# Designing a minibinder against a bacterial HIT family protein

The target is a bacterial HIT family protein: MNCIFCNIDEKRIIAENDGAFAFYDGFPVSQGHILVIPKKHFSNYFEADQQTKDELWKLIDECKEIVDKKLNPDGYNIGINCGEAAGQTVMHLHIHLIPRYKGDIENPRGGVRGVIPDKRIY

The starting minibinder is: LKKEKFSHMGSSENISDLYFMVNGVLFLLRNGKGKAAVDELFREYGVSKKDQKRVMALVKEFMKEYPQ

Nothing here has been measured in a laboratory; every structure and every change in binding is a computed prediction.

## The binder's opening loop and the helices beyond it

Does Met9Leu impair binding to the target? No, predicted binding is left intact. Binder position 9 lies in the opening loop, where neither hydrophobic side chain keeps hold of the target. Binder Leu1 stops resting against target Asn72, at no evident cost. The starting sequence remains the working design, the one on which each new variant is built.

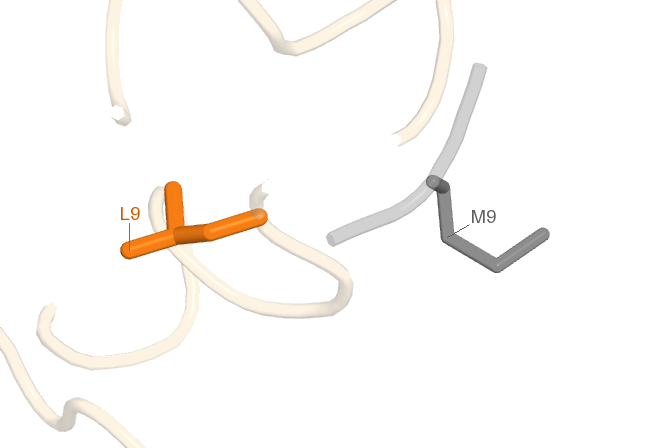
Met9Leu, with the old binder laid onto the new pose: the old side chain is gray and the new one orange, while target residues, blue in close-ups, are too distant to appear. The close-ups each come from a single predicted structure, whose polar contacts are dashed; some don't hold up in repeat predictions, and the text doesn't count them.

Does Leu1Arg + Glu4Gln + Asn23Phe bring about stronger binding than the working design? No, modelled binding weakens, and the variant is dropped. In the binder's first helix, Asn23 hydrogen-bonds to the backbone of target Asp25, Gly32 and His33. Phenylalanine lies against target Tyr24, Asp25 and Gly26 but has no polar group to make those bonds, a plausible cost even though binder Gly24 gains a backbone bond to target Gln31. The loop may share the blame: Arg1 keeps only a contact with target Asn72, and Gln4 loses the backbone bond to target Lys69.

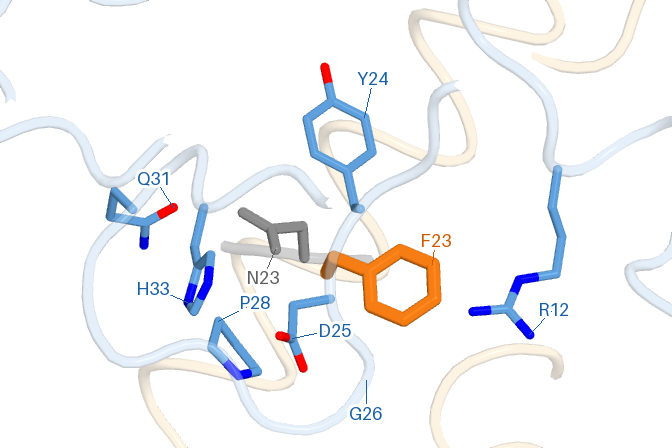
Asn23Phe among target residues including Tyr24, Asp25, Gly26 and His33.

Suppose Glu4Gln + His8Asn + Ser16Asp is introduced: what happens to binding? It is predicted to stay put, so the working design stands. Binder position 4 lets go of target Lys69, loop position 8 remains free, and Asp16 in the first helix settles against target Ile14, which serine only grazes. Small gains and losses of contact elsewhere make no apparent net difference.

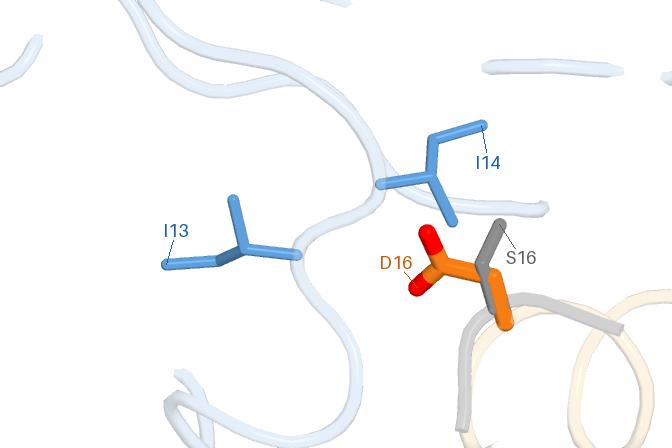
Ser16Asp beside target Ile13 and Ile14.

True or false: Lys3Tyr + Glu4Lys + Leu26Ile makes a weaker binder? True, it is predicted to be weaker, and it is set aside. In the working design, loop residues Lys3 and Glu4 meet target Leu71 and Lys69, while Leu26 in the first helix covers target Gly26 and Pro28. The variant cannot be placed reliably on the target, so its contacts offer no explanation.

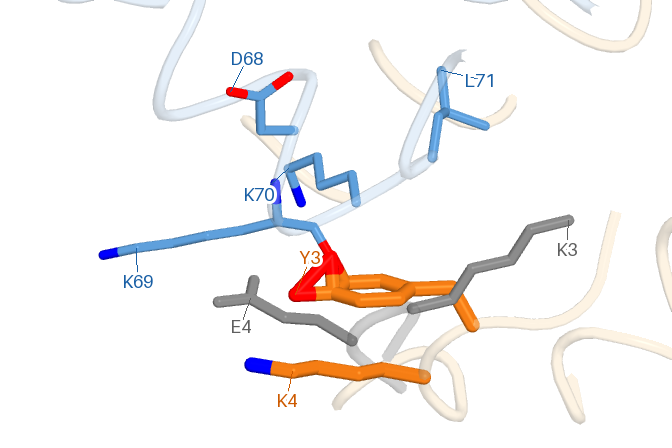
Lys3Tyr + Glu4Lys with target Asp68, Lys69, Lys70 and Leu71.

Does Leu41Met impair binding? No, computed binding holds, and the working design is unchanged. Both leucine and methionine only brush target Gln31 from the binder's second helix. The hydrogen bond from binder Tyr45 to the backbone of target Lys70 disappears, which suggests that it contributes little.

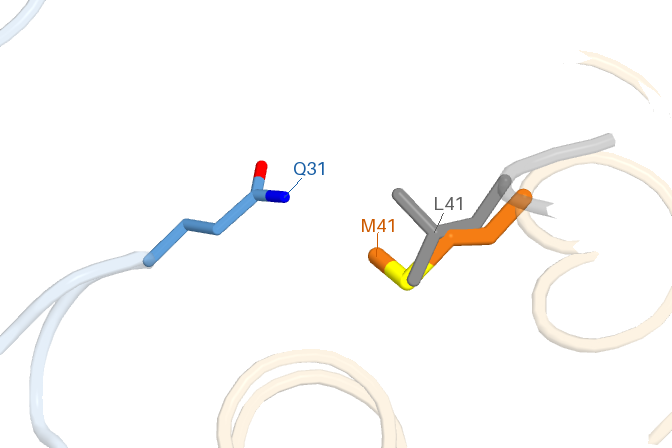
Leu41Met near target Gln31.

Does Lys2Asp + Lys3Leu + Asp17Tyr bind more strongly than the working design? No, binding is expected to weaken, and these replacements are not kept. Asp17, in the binder's first helix, forms a salt bridge with target Lys70 that neutral tyrosine cannot reproduce. That is a reasonable suspect, but the variant has no dependable modelled position, and it also alters loop residues Lys2 and Lys3, which lie by target Lys69 and Leu71.

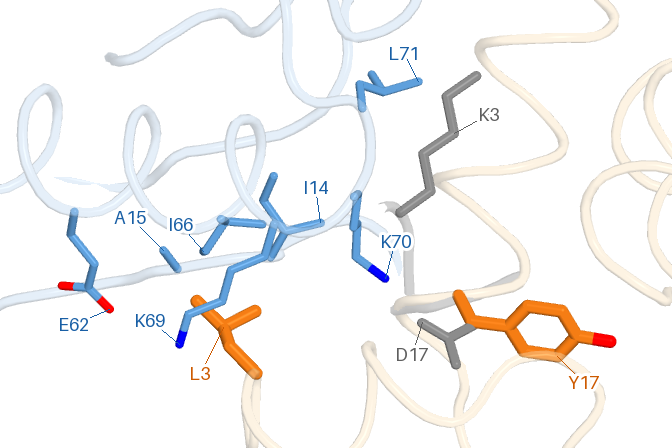
Lys3Leu + Asp17Tyr, laid onto the earlier design's pose, with target residues including Ile14, Lys69, Lys70 and Leu71.

What happens to binding if Glu4Ser is introduced alone? It stays level in the prediction, and Glu4 is retained. Serine gives up both the packing and the backbone hydrogen bond with target Lys69, so this attachment of the binder's loop appears dispensable.

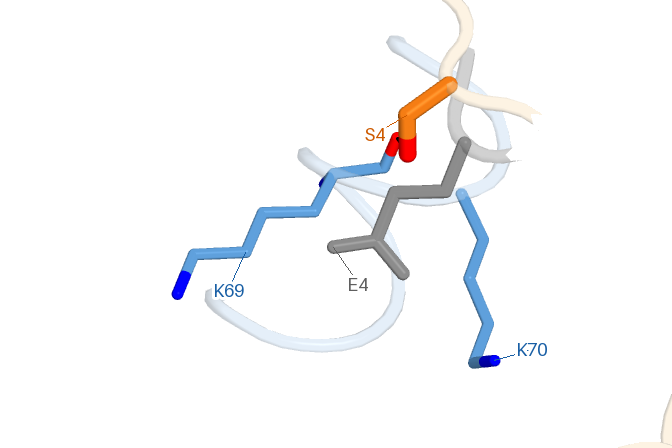
Glu4Ser near target Lys69 and Lys70.

True or false: Glu4Arg makes a weaker binder? False; predicted binding barely shifts, and the working design again stands. Arginine trades the contacts with target Lys69 for a position near the like charge of target Lys70. An exposed, mobile loop can probably accommodate that repulsion.

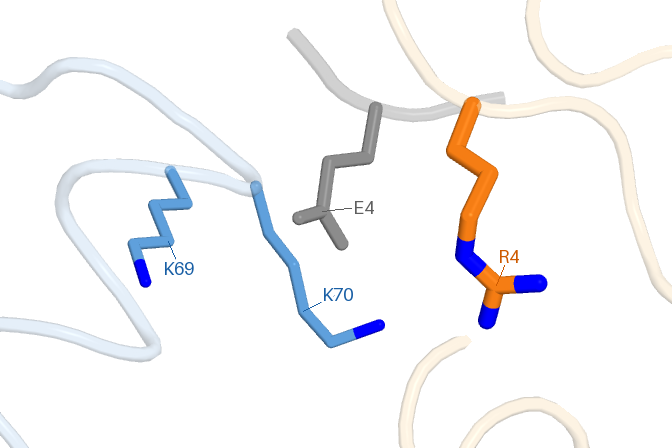
Glu4Arg near target Lys69 and Lys70.

## The binder's first helix, from target Lys11 to Gln31

Does Ile15Trp impair binding? No, it improves predicted binding, and Trp15 enters the working design. This residue, early in the binder's first helix, lies against target Lys11 both before and after the replacement. The likely gain is a better version of the same contact, since a broad indole ring can cover more of lysine's hydrocarbon chain and interact favorably with its positive charge.

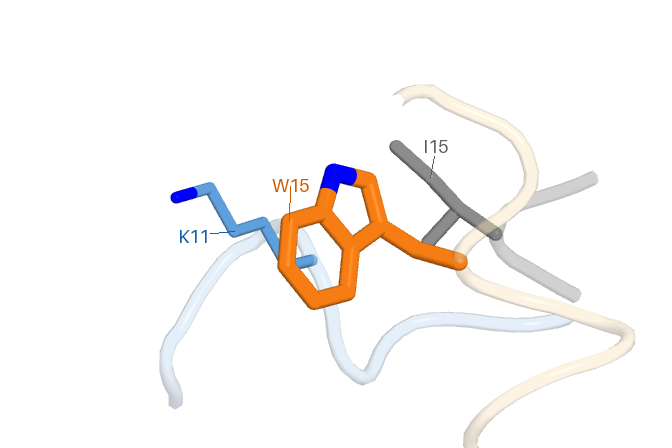
Ile15Trp beside target Lys11.

Does Leu26Tyr + Phe27Tyr + Arg30Tyr bring about stronger binding? No, modelled binding weakens greatly, and the variant is discarded. These first-helix positions share one target loop: binder Leu26 meets target Gly26 and Pro28, binder Phe27 spans target Pro28 through Gln31, and binder Arg30 leans on the target's own Phe27. A cluster of tyrosines might crowd this surface, but the variant's placement is too uncertain to tell.

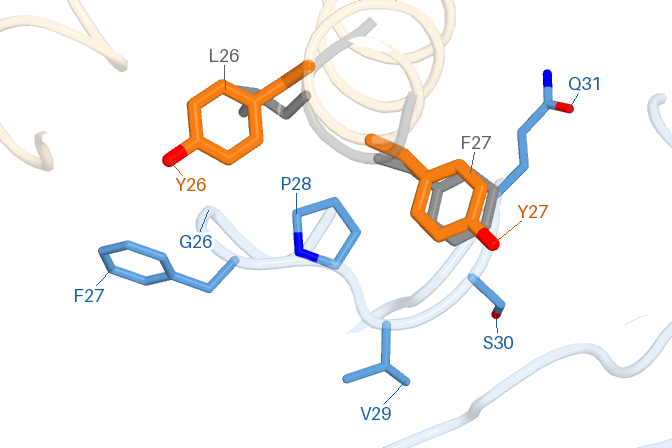
Leu26Tyr + Phe27Tyr with the target loop from Gly26 to Gln31.

Suppose Phe20Ala + Leu26Tyr + Phe62Trp is introduced: how does binding respond? It is predicted to fall steeply, so nothing is carried forward. Alanine removes the ring that binder Phe20 sets against target Tyr24, Lys70 and Leu71. The other replacements enlarge binder Leu26 and third-helix Phe62, both already touching target Gly26. A hollow in one place and crowding in another could explain the loss, though no trustworthy arrangement of the complex emerges to confirm it.

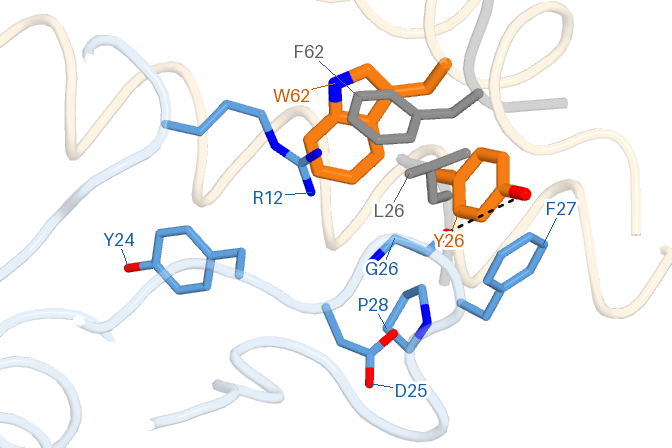
Leu26Tyr + Phe62Trp with target Arg12 and the stretch from Tyr24 to Pro28.

True or false: Trp15Glu + Phe27Trp + Arg30Tyr makes a weaker binder? True, computed binding is weaker, and the working design stays. Binder Trp27 and Tyr30 touch the same target residues as their predecessors, whereas Glu15 hardly reaches target Lys11. Lost tryptophan packing is the most visible candidate for the decline, even though glutamate offers lysine an opposite charge.

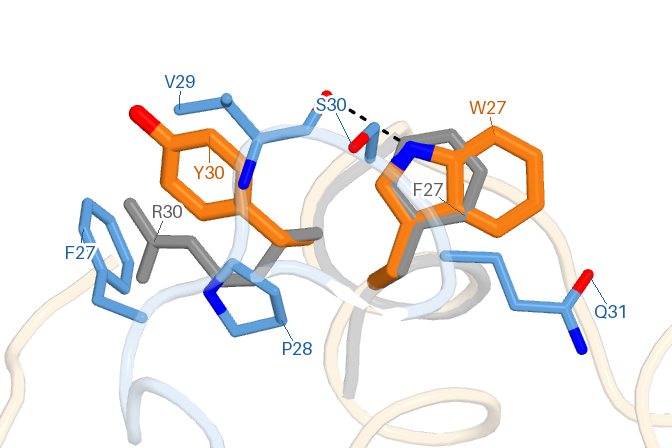
Phe27Trp + Arg30Tyr with the target loop from Phe27 to Gln31.

Does His8Asn + Trp15Asp + Ser48Thr impair binding? Yes, predicted binding is impaired, and the variant is left behind. Binder loop positions 8 and 48 make no lasting contact in either form, while Asp15 only skims target Lys11. This supports the inference that covering that lysine matters more than placing a negative charge nearby.

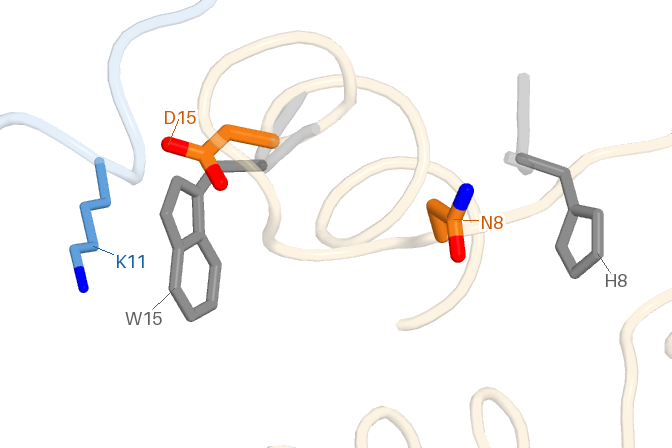
His8Asn + Trp15Asp, shown with target Lys11.

Does Ser11Asp + Gly24Leu + Arg30Tyr bind more strongly than the working design? Yes, stronger binding is predicted, and all three replacements are carried forward. Where binder Gly24 scarcely meets target Gln31, leucine reaches from the first helix to both Gln31 and Leu71, plausibly filling a gap. Binder Tyr30 keeps the contact with target Phe27, adds Pro28 and hydrogen-bonds to the Gly26 backbone. Asp11 stays free in the binder's loop, and binder Tyr45 loses its bond to target Lys70. The shares of Leu24 and Tyr30 in the gain cannot be separated.

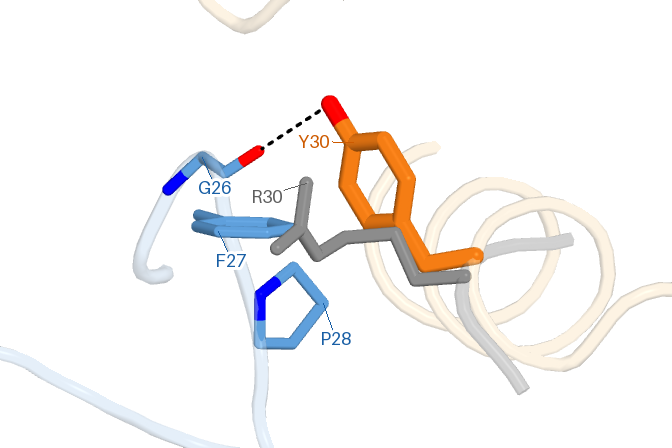
Arg30Tyr beside target Gly26, Phe27 and Pro28.

What happens to binding with Trp15Gln + Ser16Asp + Tyr30Arg? It decreases in the prediction, and the variant is not adopted. Binder Gln15 largely loses touch with target Lys11, and Arg30 keeps the bond to target Gly26 but gives up Pro28. Asp16 again meets target Ile14. The loss of either aromatic ring, or both, could account for the decline.

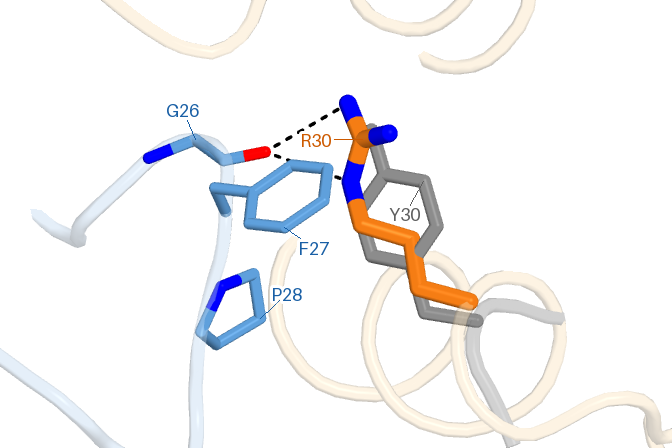
Tyr30Arg beside target Gly26, Phe27 and Pro28.

## Target Tyr24 and the loop that follows it

True or false: Leu1Glu + Phe20Trp + Leu26Met makes a weaker binder? True, it is expected to be far weaker, and it is dropped. Binder position 1 has no stable contact before or after. Trp20 retains target Tyr24 and Lys70 but loses Leu71, and Met26 retains target Pro28 but loses Gly26. Binder Tyr30 also loses its hydrogen bond there. Since Trp20 and Met26 are still hydrophobic, shape seems to matter along this helix.

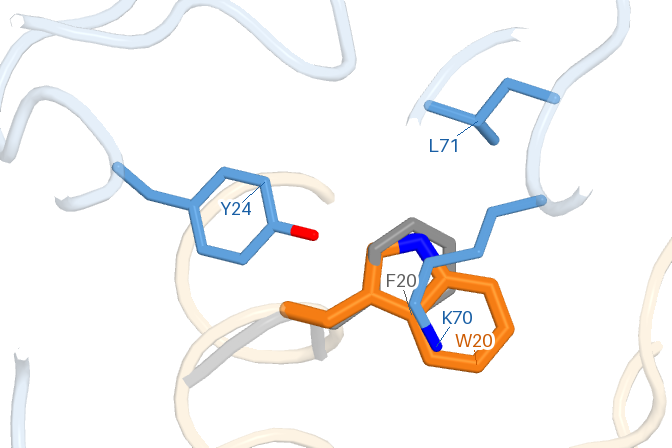
Phe20Trp with target Tyr24, Lys70 and Leu71.

Does Lys3Asp + Trp15Met + Asn23His impair binding? Yes, modelled binding is severely impaired, and the working design is kept. Binder His23 preserves asparagine's hydrogen bonds, and Met15 still lies against target Lys11. However, Asp3 leaves target Lys70 and Leu71, binder Leu24 loses target Leu71, and binder Tyr30 loses its bond to target Gly26. The bulkier histidine may nudge the helix, but the contacts do not fully explain so large a loss.

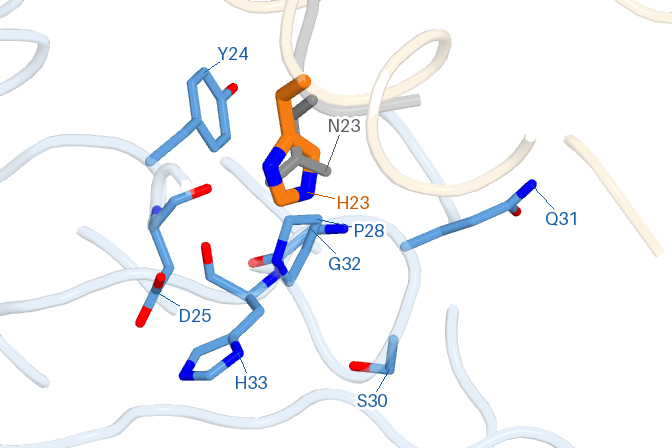
Asn23His among target residues including Tyr24, Asp25, Pro28, Gly32 and His33.

Does Phe27Thr + Val59Ala + Glu65Tyr bring about stronger binding? Yes, computed binding strengthens, and this variant becomes the working design. Binder Thr27 gives up target Pro28 and Val29 but stays against Ser30 and Gln31 and hydrogen-bonds to the Ser30 backbone, so a small polar residue may suit this edge of the loop. In the binder's third helix, position 59 remains out of contact and Tyr65 just grazes target Phe27. Binder Asn23 loses its bond to target Asp25. Threonine offers the clearest explanation, although it is never tested alone.

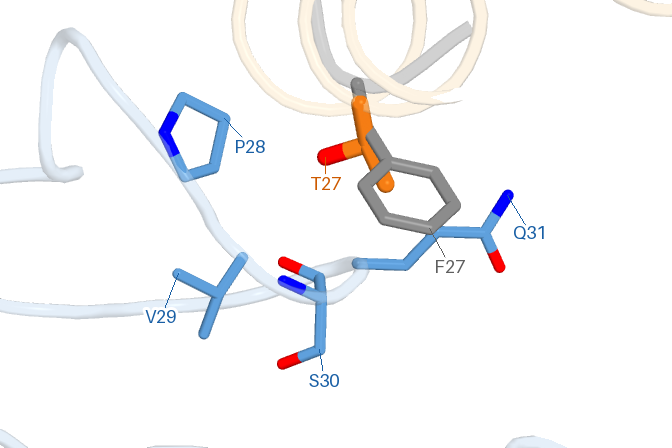
Phe27Thr beside target Pro28, Val29, Ser30 and Gln31.

## The interface as a whole

The best design carries Ser11Asp + Ile15Trp + Gly24Leu + Phe27Thr + Arg30Tyr + Val59Ala + Glu65Tyr. It is predicted to bind far better than the starting design, and its interface is modelled with confidence.

Its sequence is: LKKEKFSHMGDSENWSDLYFMVNLVLTLLYNGKGKAAVDELFREYGVSKKDQKRVMALAKEFMKYYPQ

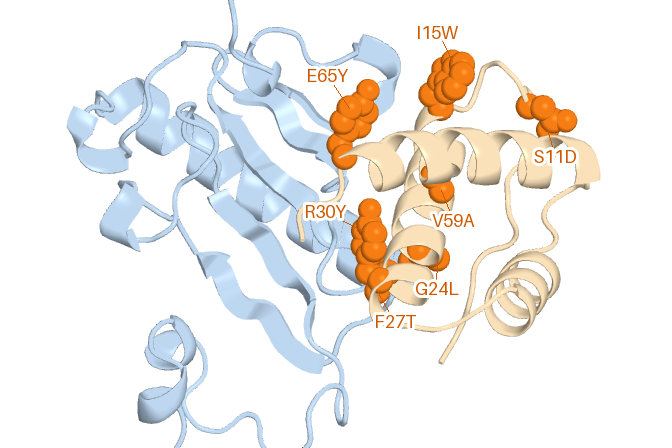
The whole final complex, with the target pale blue, the binder pale orange and the side chains that differ from the start as orange spheres.

The predictions favor an interface carried by the binder's first helix. Tryptophan at position 15, covering target Lys11, is the only gain traced to a single replacement. Acidic Asp17 pairs with target Lys70, aromatic Tyr19 lies along target Lys11 and Arg12, and Phe20 fits against target Tyr24, Lys70 and Leu71. Beyond this helix, the rings of binder Phe62 and Tyr66 lend support at target Arg12, Gly26 and Phe27.

Along the target's loop, the favored designs combine close packing with hydrogen bonds to exposed backbone. Compact, polar Asn23 and Thr27 on the binder supply such bonds, leucines at 24 and 26 supply hydrophobic packing, and Tyr30 does both. These preferences are inferred from replacements made in groups.

With the same caution, the predictions argue against acidic or amide side chains at binder position 15, removing the charge at 17, shrinking or enlarging Phe20, putting a ring at 23, and reshaping Leu26. The single replacements tried at binder positions 4, 9 and 41 make little difference to predicted binding.